Researcher: The target is a YHS domain-containing protein from Planctomycetota: MQDVPEYVRRKGLAFPCYMDARKPAQIDAAHCVRLNWEAFFFSDLYERERFLSDVFLYCGLLTDPISRKRFHPGPDSPRYDYEGVAYYFEDARNRAAFESDPKASRLPGLKMQ

The starting minibinder is: MSEKLEKVKKIFVKAFKYKGFSEEQIKELLKDFEAVAKHMSEELFDELLERFEKKRKEGKSDKEAAEDMLFALIRIYGFPGAYEEAKQ

In silico complex, binder last:
């Protein structure tokens, strides 16, 4: 599996902080939040914690890994954590389908193993 | 559908050219993009193109708008290596 921070650095990609585009993000696990198929990077731990203080306000749309639809998660959205990533779903049926075989629903074509 | 995907691909390629990637590097990145694009929704392609057009209307250069769309795409799908198994 390719190292995310190393891949980004090797490709020369400088990301802005998700919460404040005027600052460069730090591309590492400590400054990252992962939701569904997305990765959010931040300039510092303050910005990361600010994002986490109200994820539903800040994250925008996510992709339901079962239906593939873009949706806005909320407090009532079903959730399942898998391999350090929080997955939100449009409904409990999609969560149940994901839970039964999480590996089948990870992003296709990203086989780095 | 294929029309929107092709527009996104053109902007995607342009963003990497602006960042100085070689033709071979871009070819590899396009393979990664195409592998995930068949699982992307039409809503996402609209979202990305609207993002690009908004930046252009705000006066951002073609380079700046293309790079913004690239960053959004990487965030949303964790373009190869962007979010997978972060290491120290």
């Amino acid at each position: 599996m390719q190292d995310v921070p190393e891949y980004v650095r090797r490709k020369g990609l400088a990301f802005p902080c998700y919460m404040d585009a005027r600052k460069p993000a730090q591309i590492d696990a400590a400054h990252c939040v992962r939701l569904n198929w997305e990765a959010f990077f931040f300039s510092d731990l303050y910005e990361r914690e600010r994002f986490l203080s109200d994820v539903f306000l800040y994250c925008g749309l996510l992709t339901d890994p079962i239906s593939r639809k873009r949706f806005h998660p909320g407090p009532d959205s079903p959730r399942y954590d898998y391999e350090g990533v929080a997955y939100y779903f449009e409904d409990a049926r999609n969560r149940a389908a994901f839970e039964s075989d999480p590996k089948a629903s990870r992003l296709p074509g990203l086989k780095m193993q | 559908m294929s029309e929107k995907l092709e527009k996104v691909k053109k902007i995607f390629v342009k963003a990497f050219k602006y960042k100085g990637f070689s033709e071979e590097q871009i070819k590899e990145l396009l393979k990664d993009f195409e592998a995930v694009a068949k699982h992307m929704s039409e809503e996402l392609f609209d979202e990305l193109l609207e993002r690009f057009e908004k930046k252009r209307k705000e006066g951002k250069s073609d380079k700046e708008a293309a790079e913004d769309m690239l960053f959004a795409l990487i965030r949303i799908y964790g373009f190869p290596g962007a979010y997978e198994e972060a290491k120290q």

Where do they meet?

Modeller: Binder helix 4 lies across the target's A14–Y18 loop and W37–F40 stretch, while helices 2 and 3 reach target R68 and R70. All structures and outcomes here are computed, not measured experimentally.

Researcher: What about V36L, F71K and I76A? Binder V36 grazes target L107 and P108; in helix 4, F71 covers target A14–P16 and I76 meets target E38.

Modeller: The ranking hardly moves, so the start remains the working design. K71 still lies against target F15 and P16, its long carbon chain perhaps standing in for the ring.

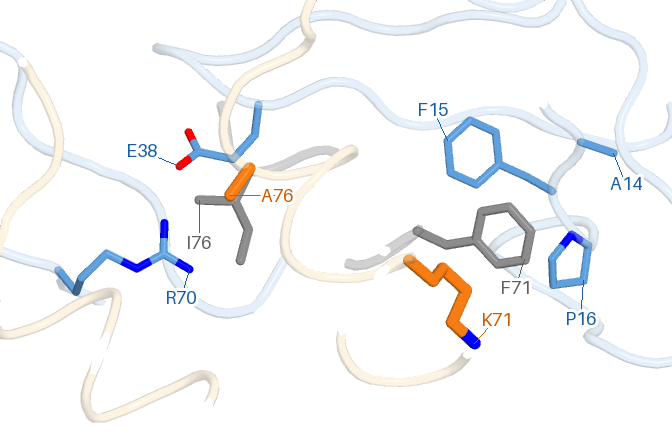
F71K and I76A appear by target F15, P16 and E38, with old side chains gray, new ones orange and target residues blue. Only one of the repeated predictions is pictured each time, with dashes for its possible hydrogen bonds; some don't hold up in repeat predictions, and the text doesn't count them.

Researcher: And H39N with L44R? H39, in helix 2, hydrogen-bonds to target R68 and touches P108; binder L44 brushes target R70.

Modeller: This candidate ranks lower. No reliable pose emerges, so contacts cannot explain why.

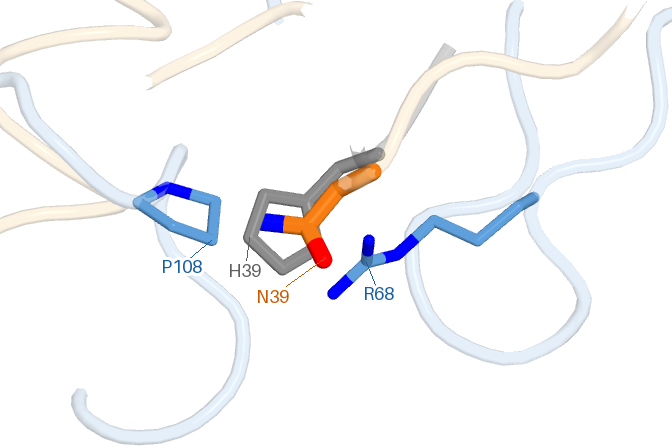
H39N is overlaid on the earlier pose beside target R68 and P108.

Researcher: S41T alters a loop residue just touching target R68.

Modeller: It ranks about level and is not kept. Threonine rests more fully on R68, while binder R75 loses its salt bridge to target E38.

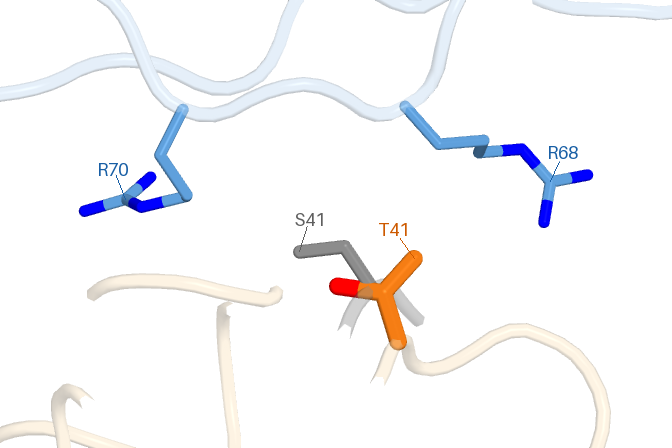
S41T is shown with target R68 and R70.

Researcher: Y77L replaces a helix 4 ring lying against target W37 and L107.

Modeller: That is a predicted gain, and becomes the working design. Leucine only skims those residues; its smaller size may let the binder settle differently.

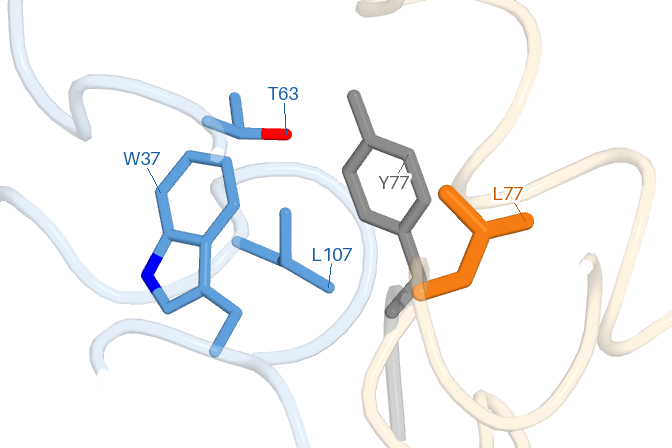
Y77L is shown with target W37, T63 and L107.

Researcher: What of L29D and Y83H? L29, in helix 2, leans on target K11; Y83, in helix 5, now has no steady partner.

Modeller: The pair ranks higher and is carried forward. D29 forms a salt bridge with target K11 and touches Y7; binder H83 meets target W37, L107 and L110. A carboxylate plausibly suits the lysine, but neither mutation is isolated.

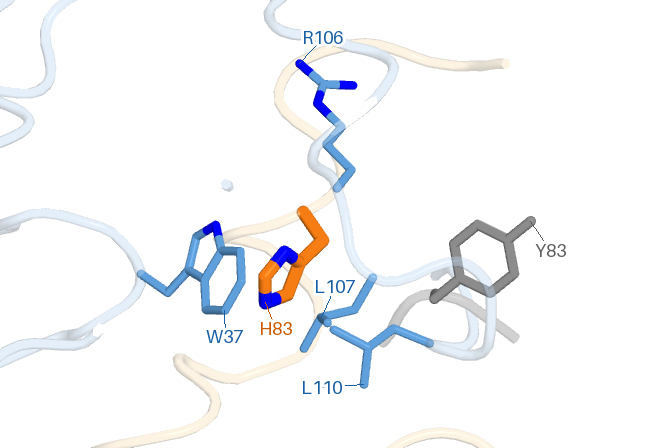
Y83H appears by target W37, L107 and L110, with the old binder overlaid on the new pose.

Researcher: And E28G, R75A and F79I? Only R75 has steady contacts, lying against target Y18 and F40 and pairing with E38.

Modeller: A predicted loss follows. A75 makes a backbone hydrogen bond to target A39 but lacks arginine's reach and charge, a possible cause. G28 and I79 scarcely engage.

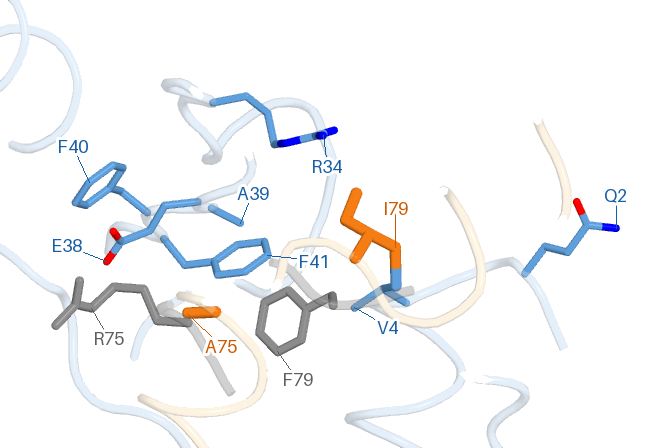
F79I and R75A are shown with target V4, E38, A39 and F40.

Researcher: How about M40V and P80L? Loop residue M40 rests on target W37 and L107; P80, in helix 5, grazes target Y7 and K111.

Modeller: They rank lower. L80 settles against target Y7, but the shorter V40 hardly reaches methionine's partners. Either that or losing proline's rigidity could be responsible.

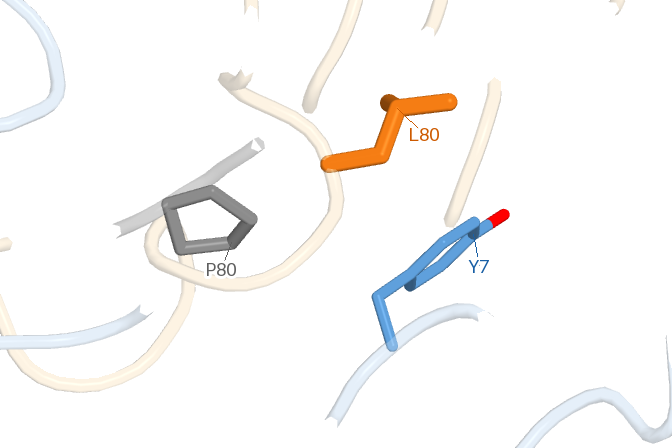
P80L appears by target Y7, with the old binder overlaid on the new pose.

Researcher: Take F16W, L44Y and K87Y. F16, in helix 1, brushes target Y7 and K11, L44 lies against target R70, and K87 has no regular contact.

Modeller: The result is a predicted loss. W16 spreads over target Y7, K11 and L13, and Y44 stays on target R70. The added bulk may displace the binder, whose I76 leaves R70.

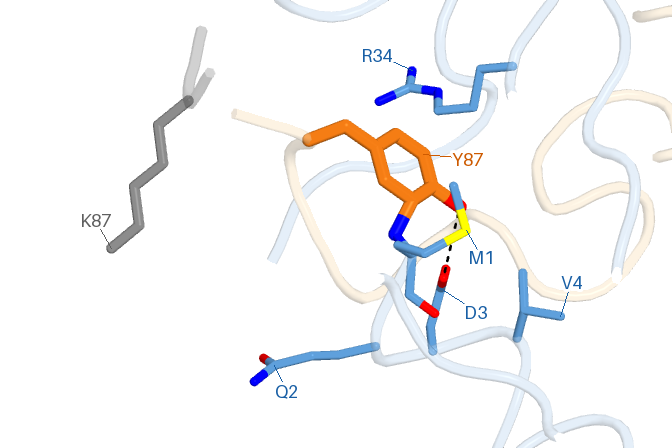
K87Y appears by target Q2, D3 and V4, with the old binder overlaid on the new pose.

Researcher: E43D shortens a helix 3 residue that touches target K69 and hydrogen-bonds to the R70 backbone.

Modeller: The rank is essentially unchanged, and the working design stands. Aspartate keeps the charge and hydrogen bond, which may suffice, and leans on R70 instead.

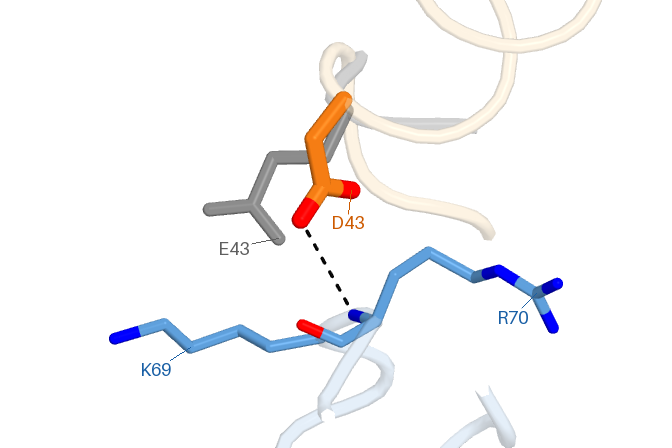
E43D is shown with target K69 and R70.

Researcher: What about F71A, R75M and H83Y? F71 covers target L13, F15 and P16; R75 engages target Y18, E38 and F40; H83 meets target W37, L107 and L110.

Modeller: The predicted loss is large. A71 retains only target F15, M75 moves to target F15 and F41 without a salt bridge, and Y83 skims target L110. Stripping two helix 4 positions of their usual contacts probably contributes.

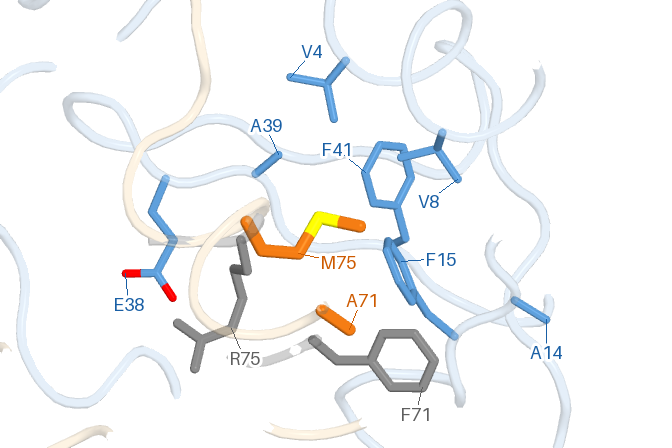
R75M and F71A are shown with target F15, E38 and F41.

Researcher: And E43D, L73I and H83Y? E43 and H83 have the contacts just described; L73, in helix 4, has no consistent partner.

Modeller: This candidate ranks higher and becomes the working design. D43 holds target R70, I73 grazes target L110, and Y83 disengages. In the shifted pose, binder K19 and D32 hydrogen-bond to the target backbone at G12 and K111, respectively. The benefit may be indirect; E43D alone was neutral.

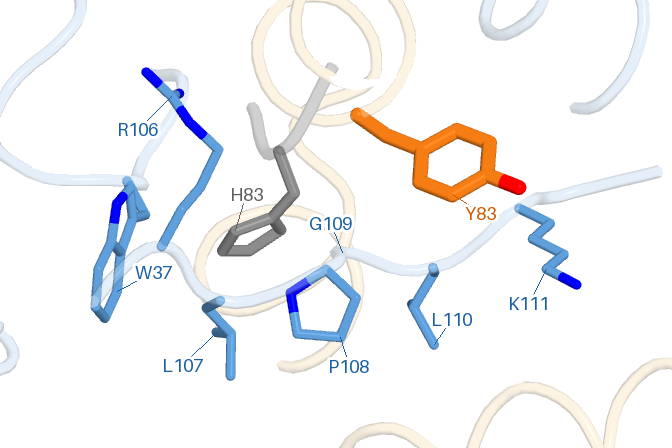
H83Y is shown with target W37, L107 and L110.

Researcher: What of D29S and I76Q? D29 bonds with target Y7 and K11; I76 rests against target E38 and R70.

Modeller: They bring a predicted loss. S29 hydrogen-bonds to target K11, and Q76 to target E38 and R70. These bonds may not repay the missing salt bridge and the lost backbone bonds to target G12 and K111.

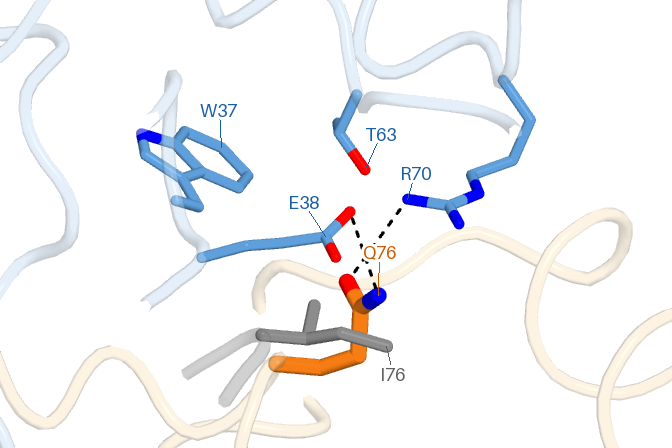
I76Q is shown with target E38 and R70.

Researcher: Consider F71M and G78K, both in helix 4. F71 spans target L13–P16; G78 lightly touches target V4, L110 and M112.

Modeller: The pair ranks lower. M71 keeps only target L13 and F15. K78 reaches target V4, W37 and E38, but also approaches the target's positive R34. Reduced coverage or charge repulsion could explain it.

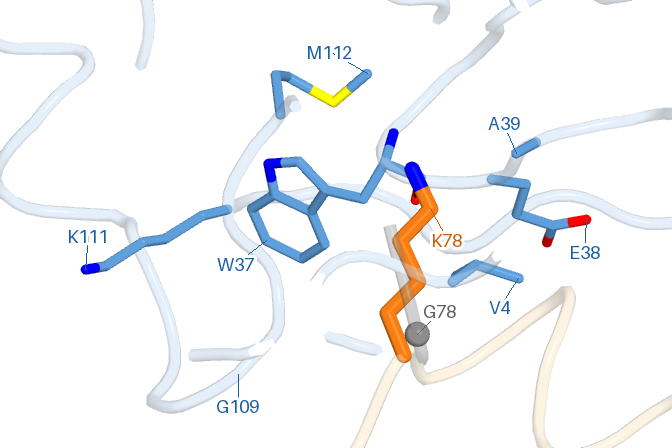
G78K is shown with target V4, W37 and E38.

Researcher: P80G and A82S change helix 5 residues that currently lack steady contacts.

Modeller: There is no clear change, and neither is kept. Both new residues merely brush the target, perhaps too lightly to matter.

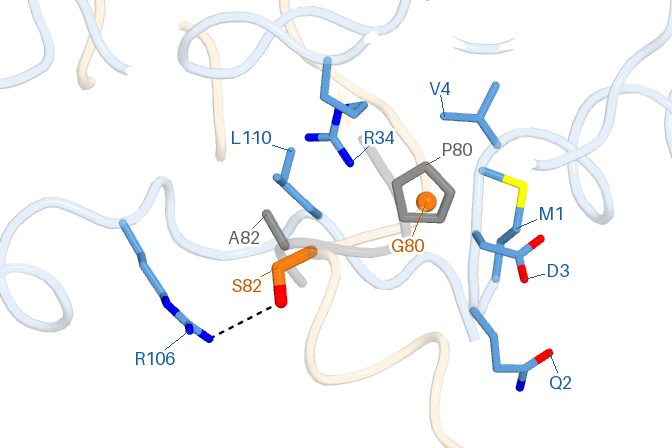
P80G and A82S are shown with target M1, D3 and R106.

Researcher: And L44E, E47D and E85N? In helix 3, L44 lies against target R70, and E47 pairs with R70 and touches target L61. Binder E85 has no steady partner.

Modeller: This ranks far lower, although E44 and D47 form salt bridges with target R68 and R70, respectively. The L61 contact disappears, and binder M40 leaves target T63 and L107, suggesting that added charge pairing cannot replace nonpolar packing here.

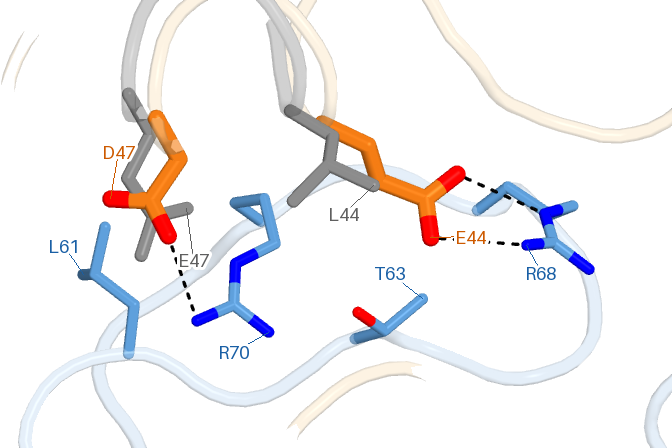
E47D and L44E are shown with target L61, T63, R68 and R70.

Researcher: How about F71D, I76Y and A82W? F71 covers target L13–P16, I76 meets target E38 and R70, and A82 has no regular contact.

Modeller: Together they give a large predicted loss. W82 reaches target W37 and R106, but Y76 keeps only target E38 and D71 only target F15. A short carboxylate probably suits that nonpolar loop poorly, though its effect is not isolated.

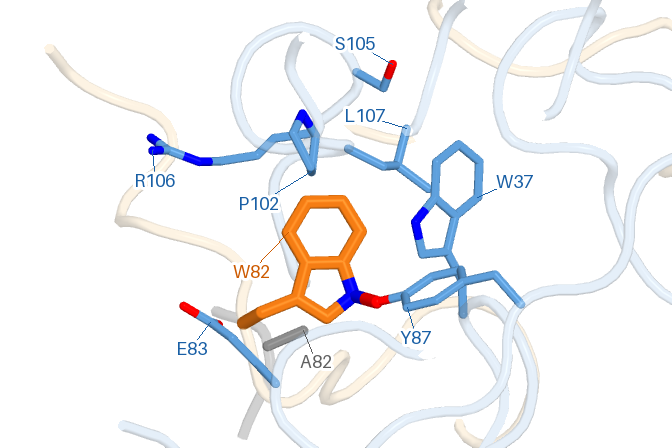
A82W is shown with target W37 and R106.

Researcher: Which design is best overall?

Modeller: The one carrying L29D, E43D, L73I and Y77L ranks far higher than the start, with a confidently predicted interface: MSEKLEKVKKIFVKAFKYKGFSEEQIKEDLKDFEAVAKHMSEDLFDELLERFEKKRKEGKSDKEAAEDMLFAIIRILGFPGAYEEAKQ

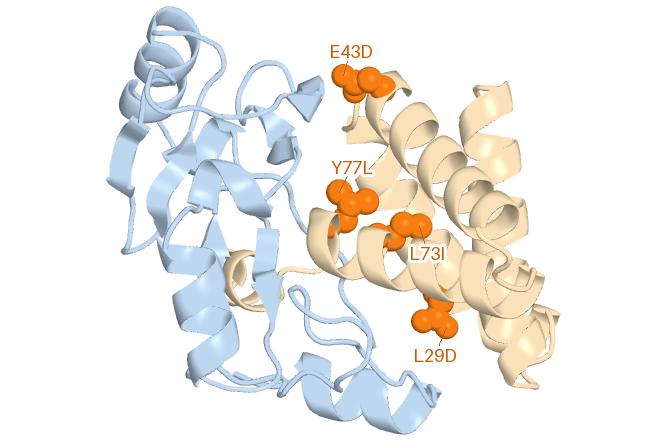
The final complex shows the target in pale blue, the binder in pale orange and the side chains changed from the start as orange spheres.

Researcher: What does this target want from a binder?

Modeller: The predictions favor a helix 4 with F71 over the target's nonpolar L13–P16 loop, R75 reaching target Y18, E38 and F40, and leucine rather than tyrosine at 77. They also favor acidic D29 and E47 facing target K11 and R70, with nonpolar packing from binder M40 and L44.

They disfavor candidates with short or acidic residues at binder position 71, without arginine at 75, or trading packing for extra polar bonds. Lysine at 71 is tolerated in one combination, so the ring may not be essential. Most mutations come in groups, leaving Y77L as the only predicted gain traceable to a single change.